Editing an antibody against a Lentimonas protein

The target is an unannotated protein from an unclassified Lentimonas, possibly just one domain of it.

Target sequence: MILEPGETIFVASRRNFESDQRRHFVGTVERCTETTVRAIGYVFMMNLNKRFEKKPEKRTQIFSLIDSRIIINVLPSGASLDHIEYISQANRLYLCDGQDFIYDINEFRTG

Starting antibody Fv, with heavy and light chains each numbered sequentially: VH: QVQLVQSGAEVKKPGSSVKVSCKASGGTSDNIIASWVRQAPGQGLEWMGGIMLRSGGTNYAQKFQGRVTITADESTSTAYMELSSLRSEDTAVYYCARLDLEKTPFEFWGQGTLVTVSS VL: DIVMTQSPDSLAVSLGERATINCKSSQSLLDNQPLFSGVAWYQQKPGQPPKLLIYWTSTRASGVPDRFSGSGSGTDFTLTISSLQAEDVAVYYCQQGVNFRFTFGQGTKVEIK

Co-folded model of the target and the binder:
């Protein structure tokens, strides 16, 4: 399998229309098939100020691995998922947990 | 202008716990780490730990792991530090400080809270 | 945790002369510090909380006079006061923040000679 249970993933979606809301998902893989992945984690939605805001509810989401509109990145292990936040510093966007996990996500700052 | 106001001085017995509060007024709290730094009489600064205010993520200095608990109440803009199993060497001034992850490290400091541990 | 070692422990300098404080980290701070690059420097006067002078090794905090400057990289960092004034008598601390685990140097007391 391309993805393994326990892996941390970052999911971004391509927009179909300019008005589509920009969203990311950060979570841990629970299960996967050849064509789908089930993960639990948090959604980040772009607000009116063009910044991503974390939705407070932990969510289970299922993504299609054959959907060309999504980009799934496998992140280093060890993140404290419940404390994941987006941090901007020196004009770059990072994903961090306030501890040892820091990952540059600046290429996705706009979607 | 951000101001940090701490709770008043305390006298504690060995073996007990102390909980110091730090209330923020002014400014924003986005991307803020609230930290606690202590200074024993005649000694240097010692970082104890901090909390990411928005997510609740905490990090503690190794020396204090297991004895310190840092919490925050976003509704009152107040951070707390609780130190347990107090000893005489825990006598110190305890400062709260804020780091803005987008701007500057520990730019804002509270006035300090003297905690005296004596029998 | 990363140990920060300052030198000297105390320093006596004549008014208008240069004061130099060194700070050495037990690990390199440059190569893997995406959120906190380098060191910060603080000034502390008796009975007061510390005051931020320099962050990111060389950036002066707002309101800090031009006579304060910072430099360095890797494991070796320096705070310089180009022309010591009477109000600069204080204890100075360096500080690192790799992975949100902050540590301070032991402090350097600066006095008028």
């Amino acid at each position: 399998m391309i993805l393994e249970p326990g892996e941390t993933i970052f999911v971004a979606s391509r927009r179909n229309f300019e008005s589509d809301q920009r969203r990311h998902f950060v979570g841990t893989v629970e299960r996967c098939t050849e064509t789908t992945v089930r993960a639990i984690g948090y959604v980040f939605m772009m607000n009116l100020n063009k910044r991503f805001e974390k939705k407070p509810e932990k969510r289970t989401q299922i993504f299609s691995l054959i959907d060309s509109r999504i980009i799934i990145n496998v992140l280093p292990s060890g993140a404290s998922l419940d404390h994941i936040e987006y941090i901007s510093q020196a004009n770059r966007l990072y994903l961090c947990d306030g501890q040892d996990f820091i990952y540059d996500i600046n290429e996705f700052r706009t979607g | 202008q951000v101001q940090l106001v701490q709770s008043g001085a305390e006298v504690k017995k060995p073996g007990s716990s102390v909980k110091v509060s730090c209330k923020a007024s002014g400014g924003t709290s986005d991307n803020i780490i609230a930290s606690w730094v202590r200074q024993a009489p005649g000694q240097g600064l010692e970082w104890m730990g901090g909390i990411m205010l928005r997510s609740g993520g905490t990090n503690y200095a190794q020396k204090f792991q297991g004895r310190v608990t840092i919490t925050a109440d976003e509704s009152t803009s107040t951070a707390y530090m609780e130190l347990s199993s107090l000893r005489s060497e825990d006598t110190a001034v305890y400062y709260c400080a804020r780091l803005d992850l987008e701007k500057t490290p520990f730019e804002f400091w509270g006035q300090g809270t003297l905690v005296t541990v004596s029998s | 945790d990363i140990v920060m070692t300052q030198s000297p422990d105390s320093l006596a300098v004549s008014l208008g002369e240069r004061a130099t404080i060194n700070c050495k980290s037990s690990q390199s701070l440059l190569d893997n510090q995406p959120l906190f690059s380098g060191v910060a420097w603080y000034q502390q006067k008796p009975g007061q909380p510390p005051k931020l002078l320099i962050y990111w090794t060389s950036t002066r905090a707002s309101g800090v006079p031009d006579r304060f400057s910072g430099s360095g990289s890797g494991t070796d960092f320096t705070l310089t006061i180009s022309s010591l004034q009477a109000e600069d008598v204080a204890v100075y601390y360096c500080q690192q923040g790799v992975n949100f685990r902050f540590t301070f140097g032991q402090g350097t007391k600066v006095e008028i000679k």

Every structure and every effect on binding here is a computed prediction, not a measurement.

The first design combines heavy Met52Tyr + Ser55Tyr, both in CDR-H2. The starting antibody has no reliable predicted placement on the target, so neither old residue has known partners. The predicted verdict is that binding worsens. The placement stays uncertain with the tyrosines, leaving no contacts to explain the drop, and the starting antibody remains the incumbent.

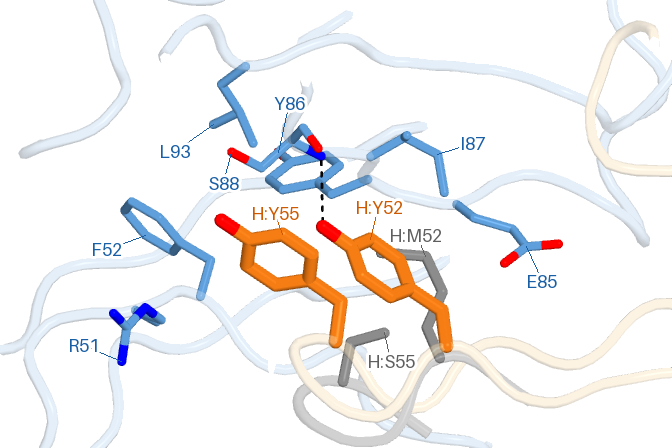
Heavy Met52Tyr + Ser55Tyr near target Arg51, Glu85 and Ile87, with the old binder laid onto the new pose, old side chains in gray, new ones in orange and target residues in blue. Here and below, any dashes link polar atoms that lie close in one sampled model; the text counts only contacts that most of the models share.

Next is heavy Gly57Thr, in the same loop, where the glycine likewise has no contacts to go on. The bottom line is about the same predicted binding. The model does now place the antibody, with the threonine against target Gly98 and Gln99, but this brings no clear advantage and the edit is set aside.

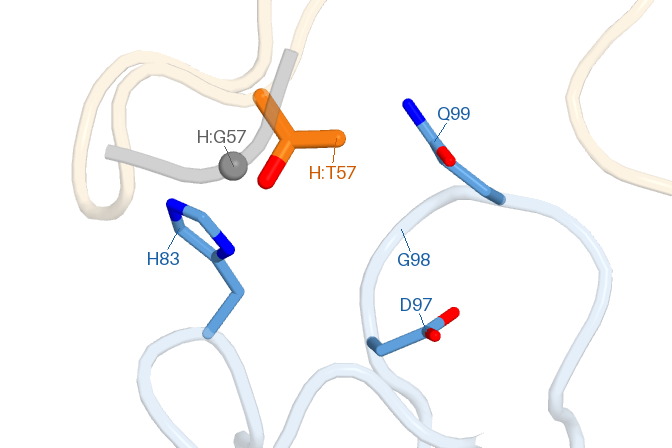
Heavy Gly57Thr beside target His83, Gly98 and Gln99.

Heavy Ser55Phe + light Leu35Met edits CDR-H2 and CDR-L1 together, again without a dependable picture of what the old residues touch. The predicted outcome is a loss of affinity. The pose is still unresolved and the pair is dropped. Both designs with an aromatic ring at heavy 55 have fared worse, though each carries a second edit that could be responsible.

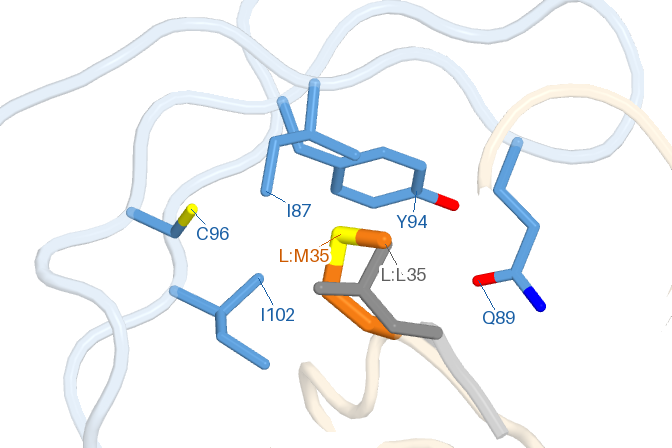
Light Leu35Met near target Ile87, Gln89, Tyr94 and Ile102.

Heavy Gly57Ala adds just a methyl group to the starting antibody's glycine, whose partners are unknown. In the model's verdict, binding improves, and this becomes the incumbent. The antibody takes a definite position, with the alanine resting on target His83. Alanine may steady the loop while adding a little contact. Threonine would also restrict the backbone, so the better result probably reflects the fit of a smaller, unbranched side chain.

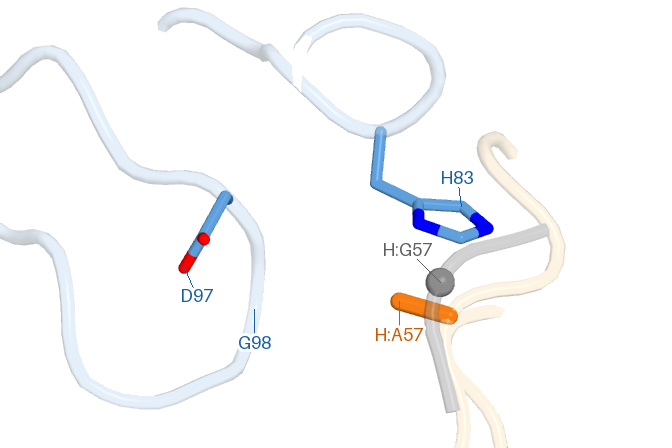
Heavy Gly57Ala with target His83, Asp97 and Gly98.

With Ala57 in place, heavy Ser55Glu replaces a serine that sits against target His83 and the strand residue Glu85. The bottom line is much poorer predicted binding. The model can no longer settle on a pose, and the edit is discarded. A likely reason is that it pushes a longer, negatively charged side chain toward the target's own glutamate.

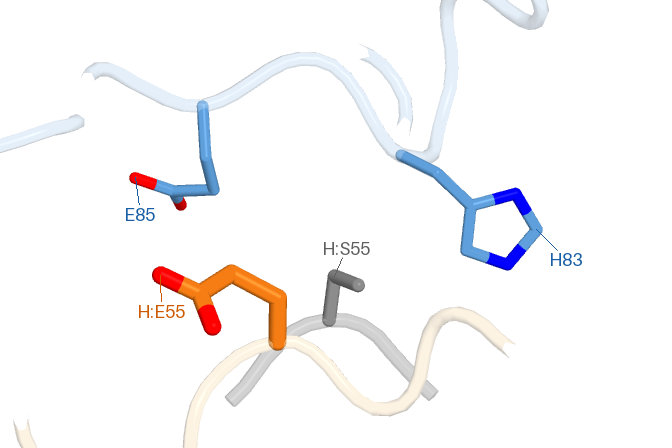
Heavy Ser55Glu next to target His83 and Glu85.

Heavy Asn59Val changes a CDR-H2 residue that hydrogen bonds to the backbone of target Gly98, in a loop. Affinity is predicted to fall. The placement becomes uncertain and the asparagine stays. Valine's side chain cannot form a hydrogen bond, so it plausibly leaves this stretch of target backbone without a partner.

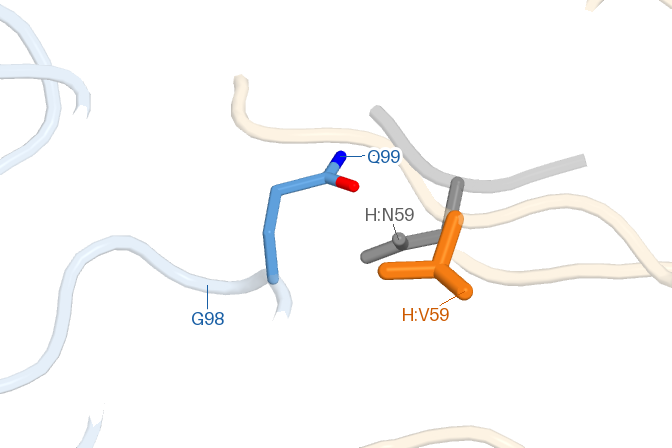
Heavy Asn59Val by target Gly98 and Gln99.

Light Phe100Arg moves to CDR-L3, where the phenylalanine lies against target Gly98, Gln99 and Ile102. The computed verdict is weaker binding. No trustworthy pose emerges, and the incumbent stands. A flat, nonpolar ring probably covers this surface better than a flexible, charged chain, even with acidic target residues close by in the loop.

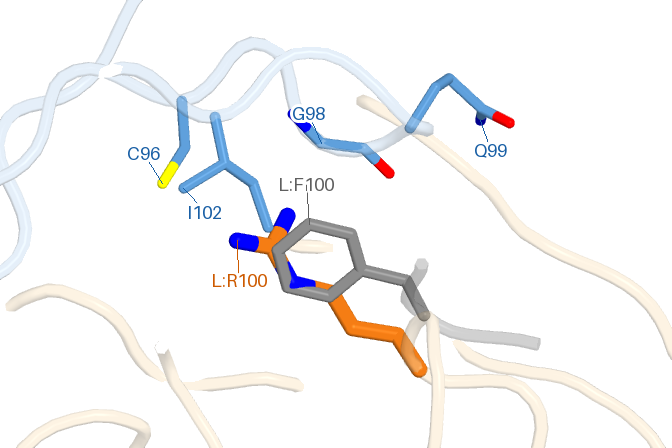
Light Phe100Arg facing target Gly98, Gln99 and Ile102.

Heavy Glu102Met + light Phe100Gln replaces that same ring along with a CDR-H3 glutamate, which forms a salt bridge with target Arg51 and touches Ser88. The bottom line is far poorer predicted binding. The pose dissolves and neither edit is kept. Methionine cannot pair with the arginine's charge, and glutamine offers less nonpolar surface than phenylalanine. Either or both could account for the loss.

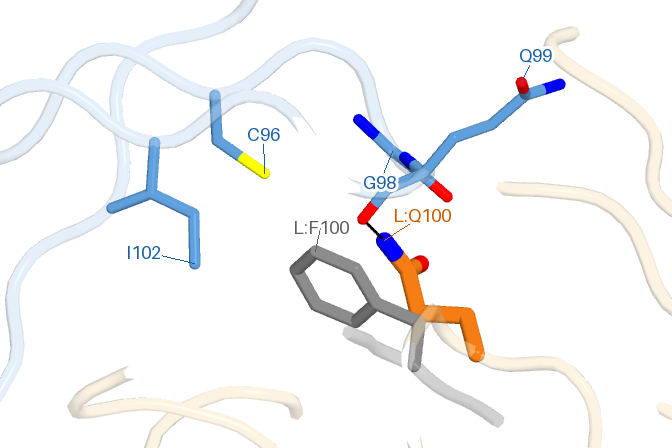
Light Phe100Gln near target Cys96, Gly98, Gln99 and Ile102.

Light Asp31Ser alters a CDR-L1 residue with no consistent contact on the target. The predicted outcome is a gain of affinity, and the design takes over as incumbent, carrying heavy Ala57 with it. The serine makes no lasting contact either, so the contacts do not explain the gain. Shedding a negative charge or changing the loop's shape might help indirectly.

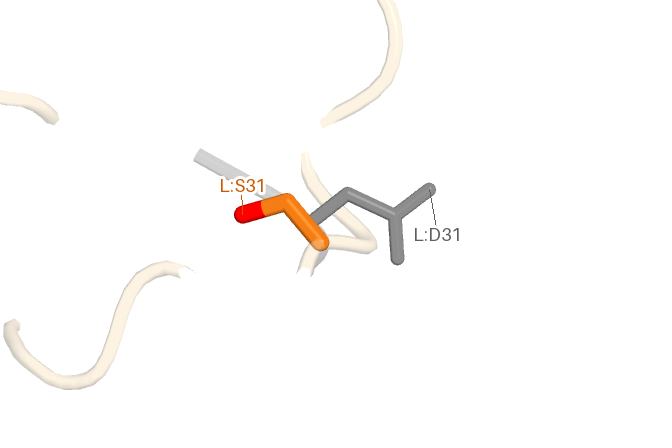
Light Asp31Ser, with no target residue close enough to draw.

The next design is heavy Ser55Glu + light Trp56His. In the current incumbent, the serine touches target His83 and Glu85, hydrogen bonding to the latter through both backbone and side chain. The tryptophan, in CDR-L2, leans on target Gln89. By the model's verdict, binding is much worse. The antibody loses its defined placement and the pair is rejected. Glutamate at heavy 55 already produced a large drop alone, so this says little about the histidine.

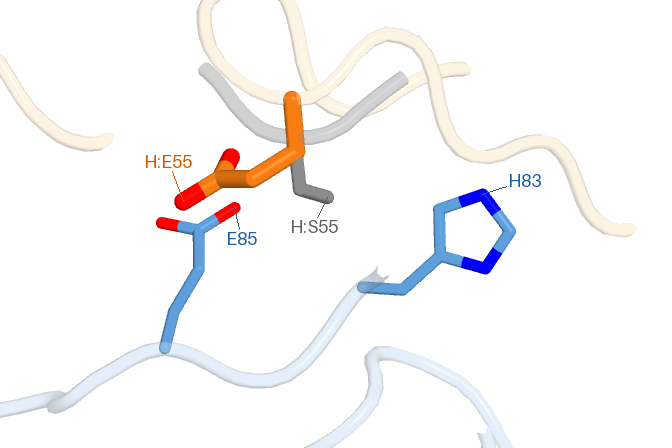
Heavy Ser55Glu near target His83 and Glu85, with the variant laid onto the earlier design's pose.

Heavy Asn31Thr edits a CDR-H1 residue that rests on target Ile87. The bottom line is that predicted binding is essentially unaffected. Threonine meets the same isoleucine, suggesting that either small polar side chain can supply this contact. The incumbent keeps its asparagine.

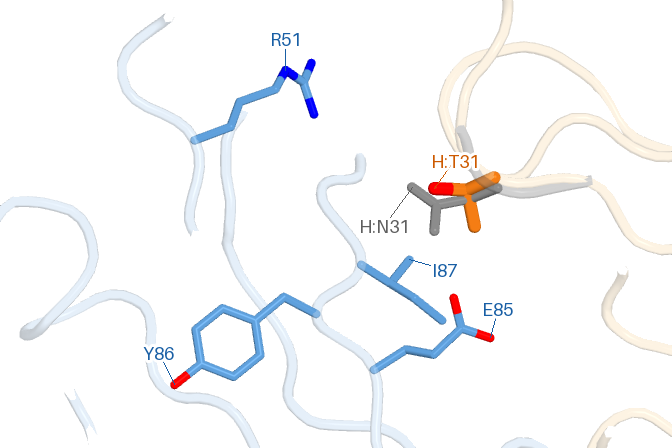
Heavy Asn31Thr with target Glu85, Tyr86 and Ile87.

Light Leu35Trp enlarges a CDR-L1 residue lying across target Ile87, Gln89, Tyr94 and Ile102, a largely nonpolar patch on the strands. Affinity is predicted to rise, making this the new incumbent. Tryptophan keeps those partners and also reaches target Cys96, so its broad ring probably covers the patch more fully.

Other contacts shift too. Heavy Asn31 gains a hydrogen bond to the backbone of target Tyr86, heavy Asn59 gains one to target Gln99, and light Pro34 meets target Gln89, while light Phe100 lets go of target Ile102. Some of the benefit may come from this resettling.

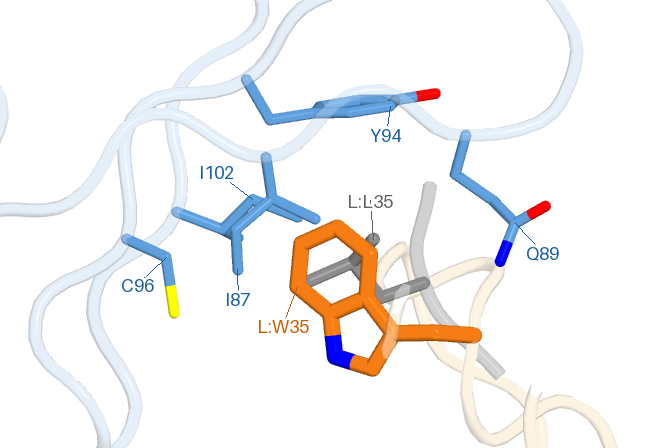
Light Leu35Trp over target Ile87, Gln89, Tyr94, Cys96 and Ile102.

Heavy Ile33Leu + light Gln33Leu pairs a CDR-H1 isoleucine that has no regular target partner with a CDR-L1 glutamine that touches target Ile102. The modelled verdict is improved binding, and both edits join the incumbent. Heavy Leu33 still makes no steady contact, while light Leu33 spreads across target Gln89, Tyr94, Cys96 and Ile102. A nonpolar side chain on this patch is the more visible explanation, but neither edit is tested alone.

The neighbors adjust again. Light Trp35 leaves target Ile87, now touching only Gln89 and gaining a backbone hydrogen bond to it. Light Asn32 reaches target Ile102 and heavy Ala57 reaches target Gly98. Heavy Met52 loses its contact with that glycine, and heavy Asn59 its hydrogen bond to target Gln99.

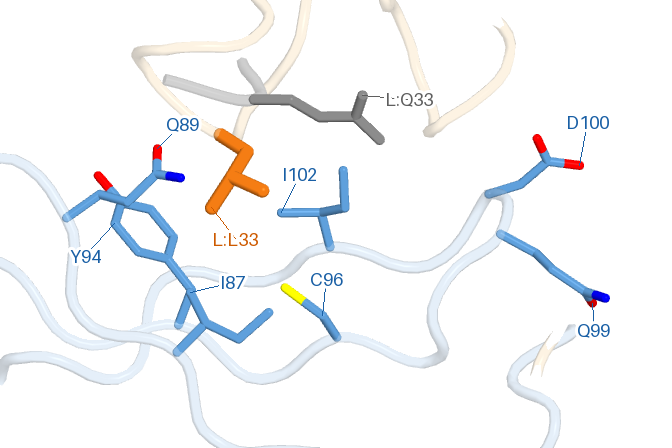
Light Gln33Leu among target Gln89, Tyr94, Cys96 and Ile102.

Heavy Ser55Ala + light Trp35His replaces the serine that touches target His83 and hydrogen bonds to Glu85, plus the tryptophan now resting on target Gln89. The bottom line is no clear change in predicted binding, so the incumbent stays. Histidine preserves both the packing and the backbone hydrogen bond at Gln89. Alanine still touches His83 and Glu85, but the hydrogen bonds go. Heavy Asp30 also loses its packing on target Arg51, and heavy Asn31 its hold on target Glu85 and Ile87.

Unless the edits offset each other, small size may matter more at heavy 55 than hydrogen bonding does. The large ring at light 35 may also be less necessary once light Leu33 covers the nonpolar patch.

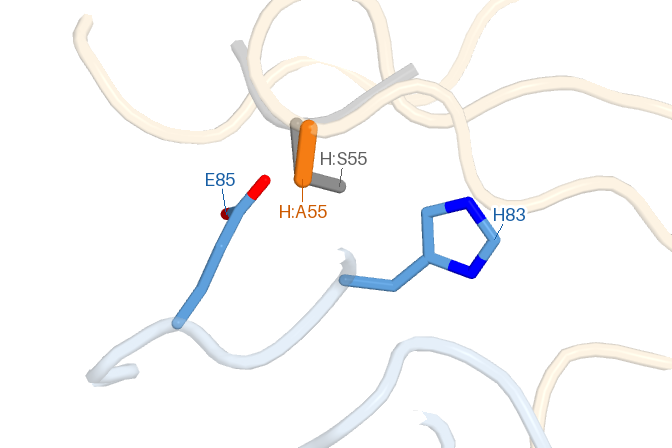
Heavy Ser55Ala beside target His83 and Glu85.

The best design overall carries heavy Ile33Leu + Gly57Ala and light Asp31Ser + Gln33Leu + Leu35Trp. It is predicted to bind far better than the starting antibody, with a confidently modelled interface.

Final sequence: VH: QVQLVQSGAEVKKPGSSVKVSCKASGGTSDNILASWVRQAPGQGLEWMGGIMLRSGATNYAQKFQGRVTITADESTSTAYMELSSLRSEDTAVYYCARLDLEKTPFEFWGQGTLVTVSS VL: DIVMTQSPDSLAVSLGERATINCKSSQSLLSNLPWFSGVAWYQQKPGQPPKLLIYWTSTRASGVPDRFSGSGSGTDFTLTISSLQAEDVAVYYCQQGVNFRFTFGQGTKVEIK

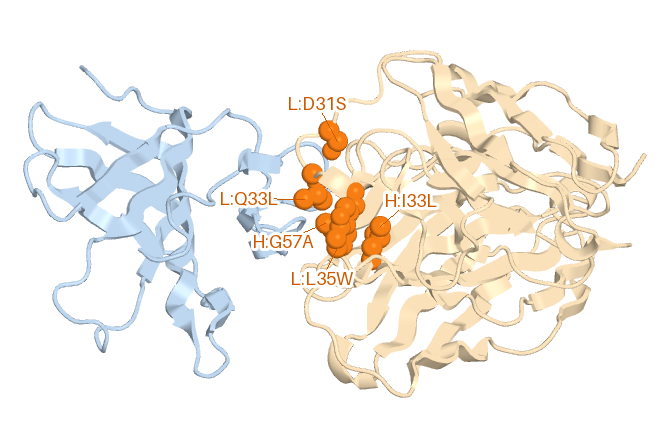
The whole final complex, with the target in pale blue, the binder in pale orange and the side chains that differ from the start as orange spheres.

The predictions favor a binder that covers the target's strand patch of Gln89, Tyr94, Cys96 and Ile102 with nonpolar side chains. Here that means leucine at light 33, alongside a tryptophan at light 35 for which histidine may substitute. They also favor keeping phenylalanine at light 100 against the target's Gly98 and Gln99 loop, and asparagine at heavy 59 to hydrogen bond with its backbone. Near target His83 and Glu85 they prefer small residues: alanine at heavy 57, and serine or possibly alanine at heavy 55. Away from the contacts, serine is preferred to aspartate at light 31.

Complementary charges complete the modelled interface, with heavy Asp30 and Glu102 pairing with target Arg51 and light Arg101 with target Asp100, although no design tests these alone. Heavy Asn31, Leu101 and Glu102 also line the target strand around Ile87. Above all, the predictions argue against glutamate at heavy 55, facing target Glu85. They also discourage valine at heavy 59, charged or polar replacements for light Phe100 and, more tentatively, bulky rings at heavy 55.